# Redesigning a minibinder against an IrrE N-terminal-like domain-containing protein

A tyrosine on a β-strand offers its ring to the binder at this site, alongside hydrophobic strand residues and several positive charges. The target is an IrrE N-terminal-like domain-containing protein, possibly a single domain of it, and the binder is a 74-residue helical miniprotein.

Target sequence: MGYYTTAEIVKIVNKLIDRCGTRDPYKVAKELGINVIYRNFDKQRGAYKVILKNRFVFLKNGMHPVVEQIVLWHEIGHDILHRQEAVAVGGFKEFNIFDMRENRMEYEANIFASQASLPDDTILEYIENGYDIQQIARAMCSDINLIALKVDTLIAQGYQLRKQEHQNDFLKYSKKI

Starting binder: QRPPDNVLTLKEEVQFLGRKFREQHGADSAEARAILSGLASLADSLPDTFGSTPAQRAELDRLVAAIEDYVRRQ

Modelled complex:
Amino acid sequence: MGYYTTAEIVKIVNKLIDRCGTRDPYKVAKELGINVIYRNFDKQRGAYKVILKNRFVFLKNGMHPVVEQIVLWHEIGHDILHRQEAVAVGGFKEFNIFDMRENRMEYEANIFASQASLPDDTILEYIENGYDIQQIARAMCSDINLIALKVDTLIAQGYQLRKQEHQNDFLKYSKKI
Amino acid sequence: QRPPDNVLTLKEEVQFLGRKFREQHGADSAEARAILSGLASLADSLPDTFGSTPAQRAELDRLVAAIEDYVRRQ
């Protein structure tokens, strides 16, 4: 069907970052003409909607700054990859961006966010120094599922890396040992 | 750190929607005037900060739905 490969998303992201000259998602949103709005969501973390031909990203107030940037990148991904579908269905709501159960567009937006927020050389350096994805996520104050998806983008780019385990029910639980 | 200057308050969002609606659809029909009046009233009730009440939020949702219905019929 009409969806993107990982390699296509990587190319799209790299061209966007090259054009904007930054990995700051707020500056990229400004360059794209996306209106960013804070909302007092309870459980919802973000949303993407087109109203009157204007593109809006809604962000939950009070998120950790790193989480907020990941959510913003995810919604920018929807603007770049899925704008026509967002118009057709009346927008996207995000409660847990890593809950990708049978939702190809959410997976694509996460690949987009992973490539945009995590520079290749930074991740490759951690891997070369023996870090696993949990250690990388802690070191970068990022999400382990996003790091796992980043490894997938590097494999798609031809790097000789082992595929990392990630689950479709991301962020669903935290189990104590 | 503060977000970039394209981050809007709820008041600014409502004001923005009012301007865009008038630019795109005018004020010639009773429904268009009702939408614009509702947006203006909501904007006047909102603080200049990021706060809002559940009632103000529900009113925005209602107005956005009305806008979308109006646009769909065009």
């Amino acid at each position: 069907m009409g969806y993107y490969t990982t390699a296509e998303i990587v190319k799209i992201v790299n061209k966007l970052i090259d054009r904007c000259g930054t990995r700051d998602p707020y500056k990229v949103a400004k360059e794209l003409g996306i209106n960013v709005i804070y909302r007092n969501f309870d459980k919802q973390r973000g949303a993407y909607k087109v109203i009157l031909k204007n593109r809006f990203v809604f962000l939950k107030n009070g998120m950790h700054p790193v989480v907020e940037q990941i959510v913003l990148w995810h919604e920018i991904g929807h603007d770049i990859l899925h704008r026509q579908e967002a118009v057709a269905v009346g927008g996207f709501k995000e409660f847990n961006i890593f809950d990708m159960r049978e939702n190809r567009m959410e997976y694509e937006a996460n690949i987009f966010a992973s490539q945009a927020s995590l520079p290749d050389d930074t991740i490759l350096e951690y891997i070369e120094n023996g870090y696993d994805i949990q250690q990388i996520a802690r070191a970068m104050c990022s999400d382990i599922n996003l790091i796992a998806l980043k490894v997938d983008t590097l494999i798609a780019q031809g790097y000789q890396l082992r595929k990392q385990e990630h689950q479709n029910d991301f962020l669903k639980y935290s189990k104590k040992i | 750190q503060r977000p970039p200057d394209n981050v809007l308050t709820l008041k600014e969002e409502v004001q923005f929607l009012g301007r865009k609606f008038r630019e795109q659809h005018g004020a010639d029909s009773a429904e268009a005037r009702a939408i614009l009046s509702g947006l203006a009233s909501l904007a006047d009730s909102l603080p200049d900060t990021f706060g809002s009440t559940p009632a103000q939020r529900a009113e925005l949702d209602r107005l956005v739905a009305a806008i979308e219905d109006y646009v769909r019929r065009q």

All structures and effects described here come from computational prediction, and none has been confirmed by experiment. Each trial alters the parent, meaning the best design so far. Substituted residues belong to the binder, and the partners they touch belong to the target.

1. Val7Tyr enlarges a loop valine that rests against the target's Tyr26, Val36 and Tyr38. The variant is predicted to bind worse and is dropped. It has no reliable placement on the target, so crowding by the ring is only a possible cause.

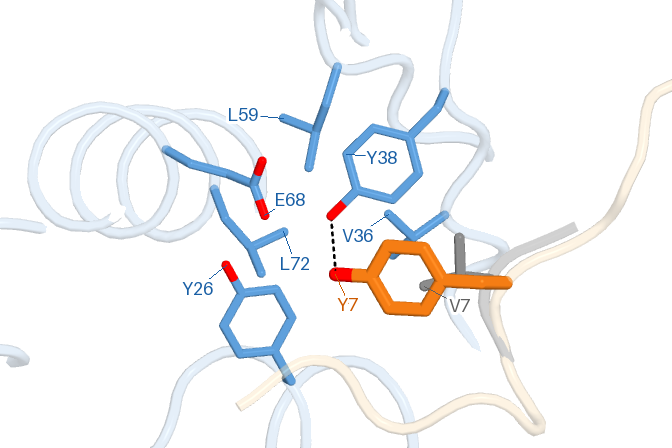
Val7Tyr near target Tyr26, Val36 and Tyr38, with the old side chain gray, the new one orange and target residues blue. Throughout, dashed lines are the polar contacts of just the one model drawn; the description keeps to bonds found in a majority of the models.

2. Pro3Tyr replaces a loop proline lying against target Tyr38, while Phe16Thr removes a helix 1 ring that meets Asn54 and Phe56. The modelled interaction gets weaker, and the pose is uncertain. Threonine may cover Phe56 poorly, though either substitution could be responsible.

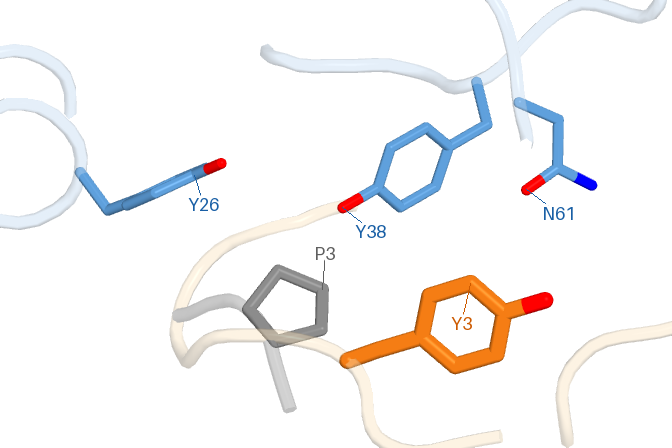
Pro3Tyr with target Tyr26, Tyr38 and Asn61.

3. Val64Phe and Glu68Ser alter helix 3, where the valine grazes target Lys49 and Ile51 and the glutamate forms a salt bridge with Lys49. Together they are expected to hurt. No dependable pose emerges, but lost charge pairing and excess bulk are both plausible causes.

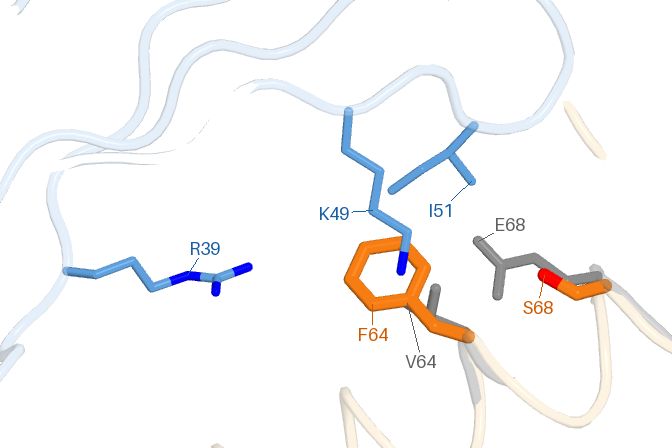
Val64Phe and Glu68Ser laid onto the parent's pose, with target Arg39, Lys49 and Ile51.

4. Pro4Met changes a loop residue touching target Tyr26, and Val64Asp puts a charge at the fringe of Lys49 and Ile51. This design underperforms in silico, with its docking unresolved. Aspartate favors helices poorly and is costly to bury, which may contribute.

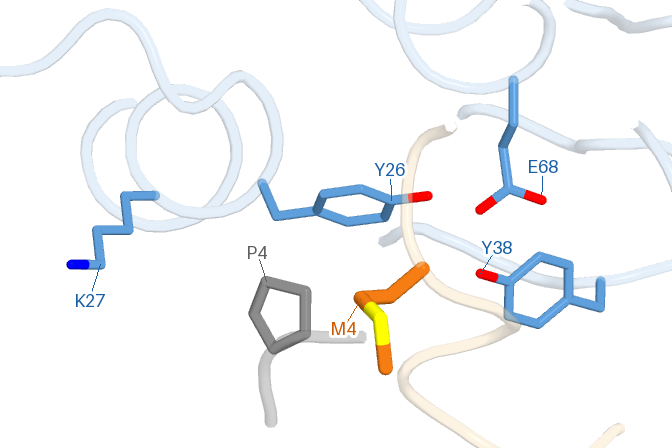
Pro4Met laid onto the parent's pose, near target Tyr26, Lys27 and Tyr38.

5. His25Phe replaces a helix 1 histidine that skims target Leu52, and Phe50Asn takes a loop ring away from Tyr38. The result is expected to be a weaker binder. Its position is too uncertain for contacts to explain why.

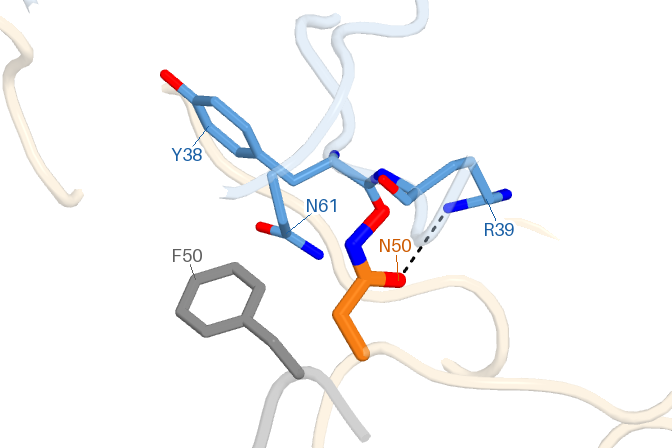
Phe50Asn with target Tyr38, Arg39 and Asn61.

6. Leu8Phe and Phe50Trp enlarge two loop residues. Leu8 lies against target Asn35 and Ile37 and shares a backbone hydrogen bond with Val36, while Phe50 meets Tyr38. The pair is predicted to bind worse. The pose is unreliable, though larger rings might fit poorly along this strand.

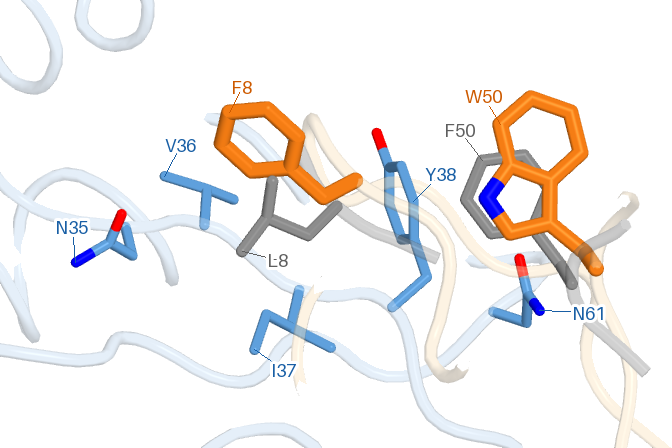
Leu8Phe and Phe50Trp laid onto the parent's pose, along target Asn35, Val36, Ile37 and Tyr38.

7. Leu8Glu puts a charge where the leucine meets target Asn35 and Ile37, and Phe21Trp widens a helix 1 ring resting on Leu52. The modelled interaction weakens, leaving no trustworthy arrangement. Glutamate may suit the nonpolar Ile37 poorly, or tryptophan may lack room.

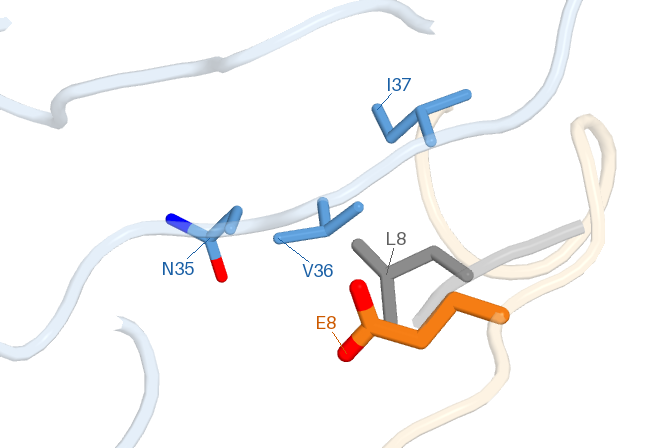
Leu8Glu laid onto the parent's pose, beside target Asn35, Val36 and Ile37.

8. Val7Tyr again replaces the valine against target Tyr26, Val36 and Tyr38, now with Val71Phe at a helix 3 position that brushes Leu52. The combination underperforms in silico and cannot be placed with confidence. Since Val7Tyr is unfavorable alone, it may be enough to explain this.

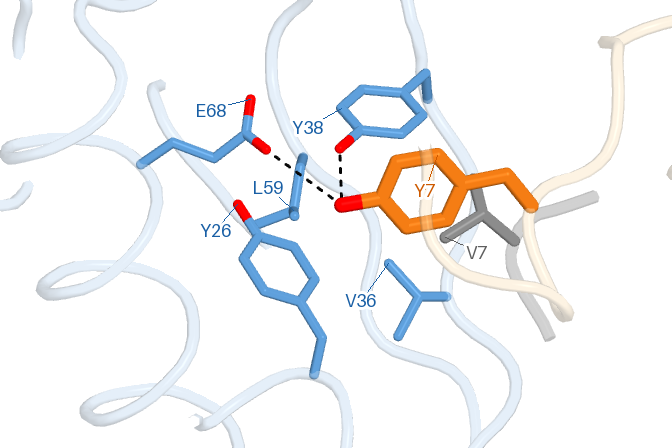
Val7Tyr among target Tyr26, Val36, Tyr38 and Leu59.

9. Val7Asn makes that same loop position polar, while Ile67Val trims a helix 3 contact with target Leu52. These substitutions are expected to hurt. The geometry is unsettled, but both plausibly reduce hydrophobic contact.

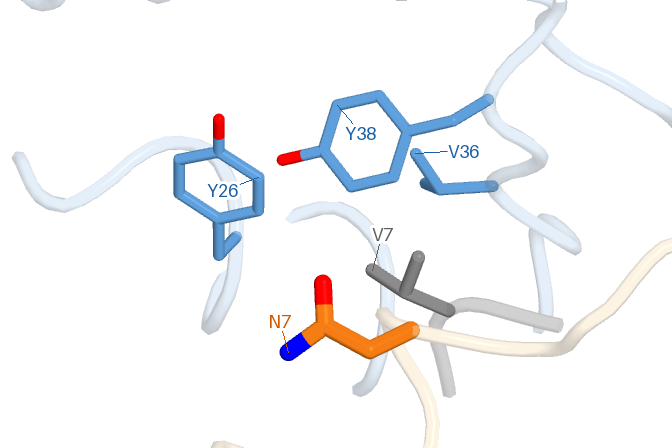
Val7Asn laid onto the parent's pose, with target Tyr26, Val36 and Tyr38.

10. Asp5Leu replaces a loop aspartate with no lasting partner, and Phe16Tyr adds a hydroxyl to the ring against target Asn54 and Phe56. Predicted binding is worse, with no clear pose to explain it. The starting design is still the parent.

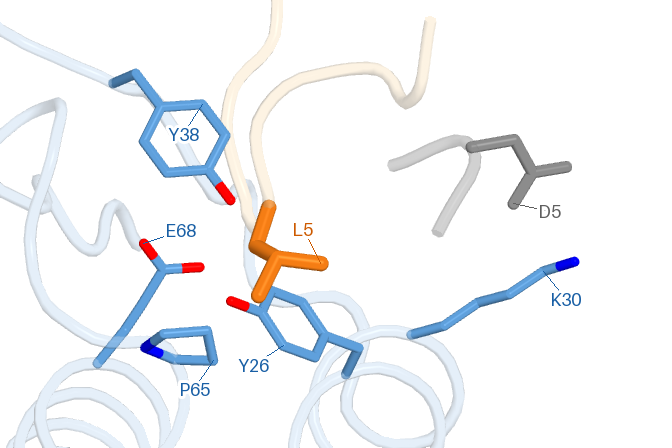
Asp5Leu laid onto the parent's pose, near target Tyr26, Lys30 and Tyr38.

11. Arg57Asp reverses the charge of a helix 3 arginine that lies against the target's Arg39, itself positive. The modelled interaction gets far stronger, and this variant becomes the parent. Asp57 only grazes Arg39 and Asn40, so the likely benefit is relief of repulsion. Binder Ser52 now hydrogen-bonds to target Asn40 and binder Leu60 settles against Arg39, although binder Glu13 loses its salt bridge to that arginine.

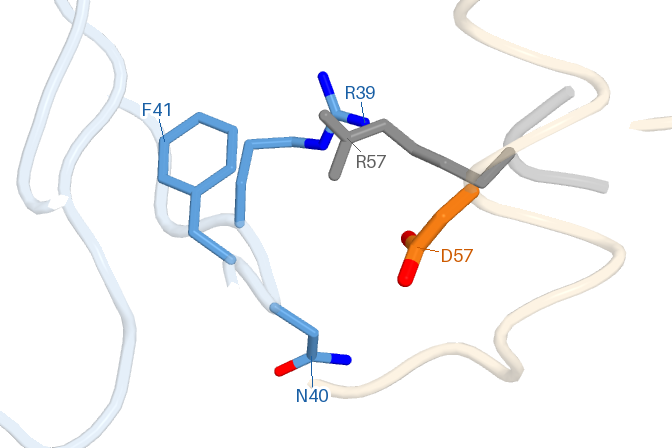
Arg57Asp with target Arg39, Asn40 and Phe41.

12. Pro4Tyr replaces the proline touching target Tyr26, and Glu68Asp shortens the acid paired with Lys49. The design is expected to be a stronger binder, and both substitutions carry forward. Tyr4 hydrogen-bonds to target Asp24 and lies against Tyr26, Lys27 and Lys30, while Asp68 keeps the salt bridge. Binder Asp5 now pairs with Lys30, and binder Asn6 hydrogen-bonds to the backbones of Ile34 and Val36. Binder Pro3 and Lys20 lose contact with Tyr38 and Asn54, respectively. A better-seated loop probably helps, but neither substitution is tested alone.

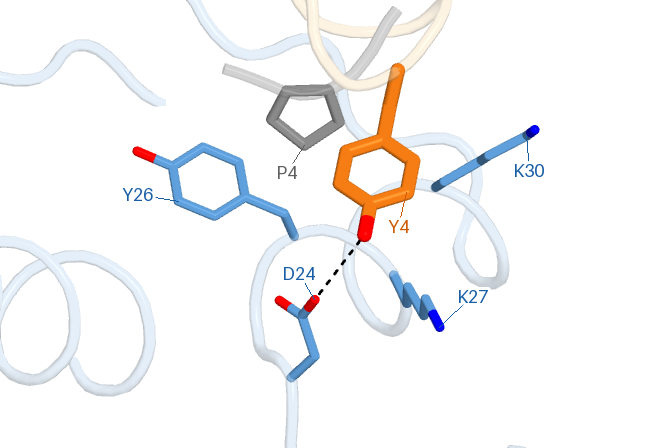
Pro4Tyr with target Asp24, Tyr26, Lys27 and Lys30, the old binder laid onto the new pose.

13. Pro3Arg changes a proline now lacking a steady partner, and Glu13Phe replaces a helix 1 acid lying against target Ile37, Phe56 and Phe58. The variant outperforms the parent in silico and takes its place. Arg3 hydrogen-bonds to target Tyr38, and Phe13 keeps the glutamate's neighbors while also reaching Ile51, which loses its packing with binder Val64. An aromatic ring likely suits this hydrophobic patch better than a carboxylate does.

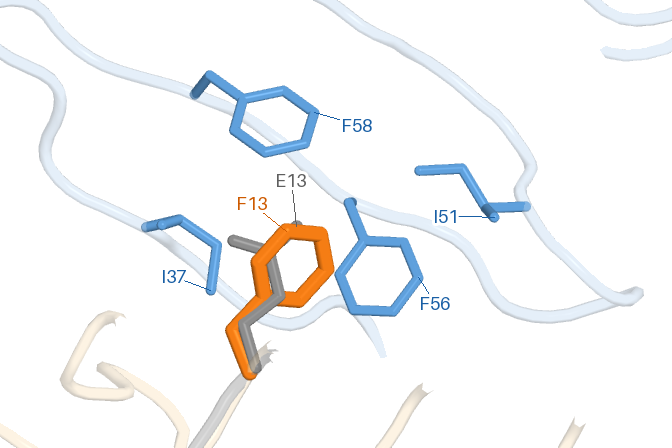
Glu13Phe with target Ile37, Ile51, Phe56 and Phe58.

14. Phe50Glu exchanges the loop ring against target Tyr38 for an acid. Predicted binding is about the same, so the parent stays. Glu50 only skims target Tyr38 and Asn61, and binder Leu8 loses contact with Ile37. The ring at position 50 therefore seems dispensable in this parent.

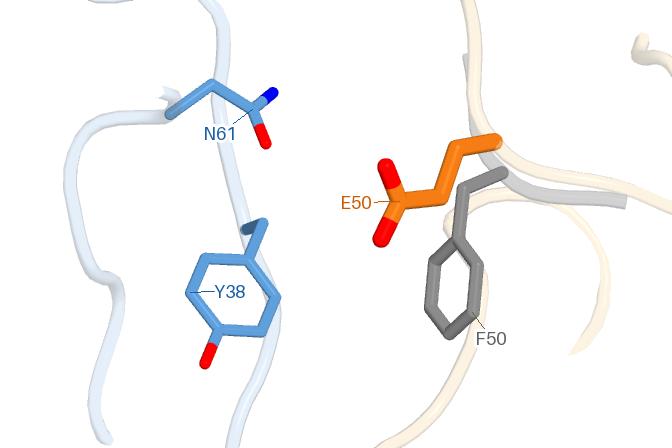
Phe50Glu beside target Tyr38 and Asn61.

15. Leu8Asp replaces the leucine against target Asn35 and Ile37, and Asp57Thr removes the acid at the edge of Arg39 and Asn40. The pair is predicted to bind worse and is set aside. Asp8 keeps the backbone bond to Val36 and contact with Ile37 but loses Asn35, while Thr57 brushes Arg39. Binder Tyr4 also loses its hold on target Asp24, Tyr26 and Lys27. A shifted loop or the missing negative charge near Arg39 could be responsible.

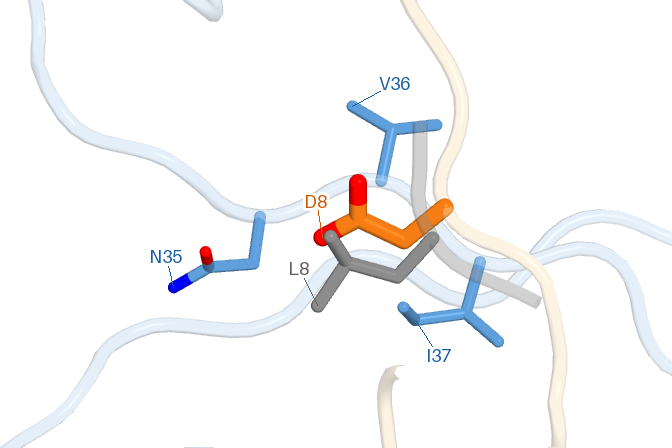
Leu8Asp with target Asn35, Val36 and Ile37.

16. Arg3Pro restores proline where arginine hydrogen-bonds to target Tyr38, and Val71Ala shrinks a marginal contact with Leu52. The modelled interaction is essentially unchanged, and the parent is kept. Pro3 only grazes Tyr26 and Tyr38, and Ala71 has no consistent partner. This suggests that Phe13 supplies most of the gain in trial 13, although Val71Ala clouds the comparison.

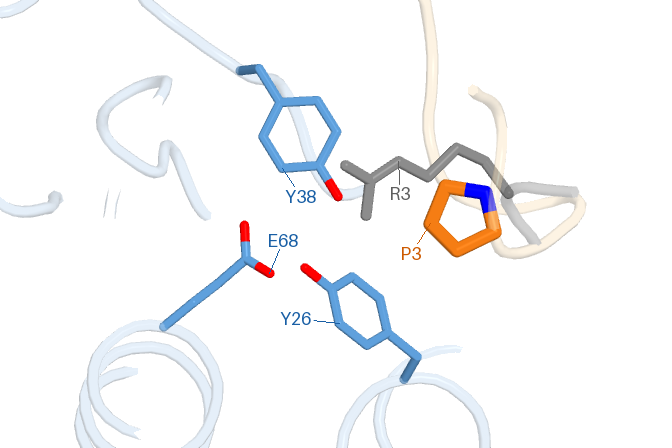
Arg3Pro near target Tyr26, Tyr38 and Glu68.

17. Gln24Glu alters a helix 1 glutamine that touches target Leu52 and hydrogen-bonds to its backbone, while Glu59Arg reverses a helix 3 charge with no stable target contact. The variant performs about as well in silico and is not adopted. Glu24 gives up Leu52 and lightly touches Lys53, and Arg59 finds no partner. The glutamine's hydrogen bond may thus matter little.

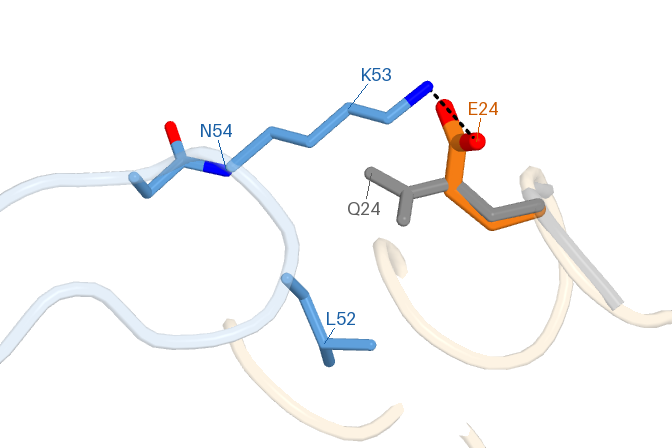
Gln24Glu with target Leu52, Lys53 and Asn54.

The best design comes from trial 13 and carries Pro3Arg, Pro4Tyr, Glu13Phe, Arg57Asp and Glu68Asp. It is predicted to bind far better than the starting design, with a confidently modelled interface.

Final binder: QRRYDNVLTLKEFVQFLGRKFREQHGADSAEARAILSGLASLADSLPDTFGSTPAQDAELDRLVAAIDDYVRRQ

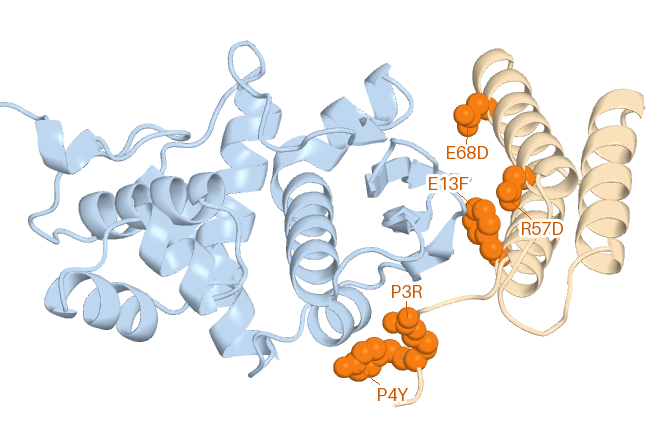
The whole final complex, with the target pale blue, the binder pale orange and side chains that differ from the start as orange spheres.

For this target, the predictions most clearly favor avoiding a positive charge at binder position 57, next to target Arg39. Aspartate serves well there, with binder Leu60 and Asp61 engaging the arginine and Ser52 bonding to target Asn40. They also favor hydrophobic cover for the target's Ile37, Ile51, Phe56 and Phe58, supplied by binder Phe13, Phe16 and Leu17. Binder Phe21 and Ile67 meet target Leu52, and an acid at binder position 68 pairs with Lys49.

In the binder's N-terminal loop, the favored arrangement has tyrosine at 4 against the target helix, aspartate at 5 beside Lys30, a compact valine at 7, and backbone bonds from Asn6 and Leu8 to target Val36. Positions 3, 24 and 50 appear more tolerant. The predictions argue against tyrosine at 7 and, less firmly because these changes come only in pairs, against acids or a ring at 8 and against replacing Phe16 or Val64.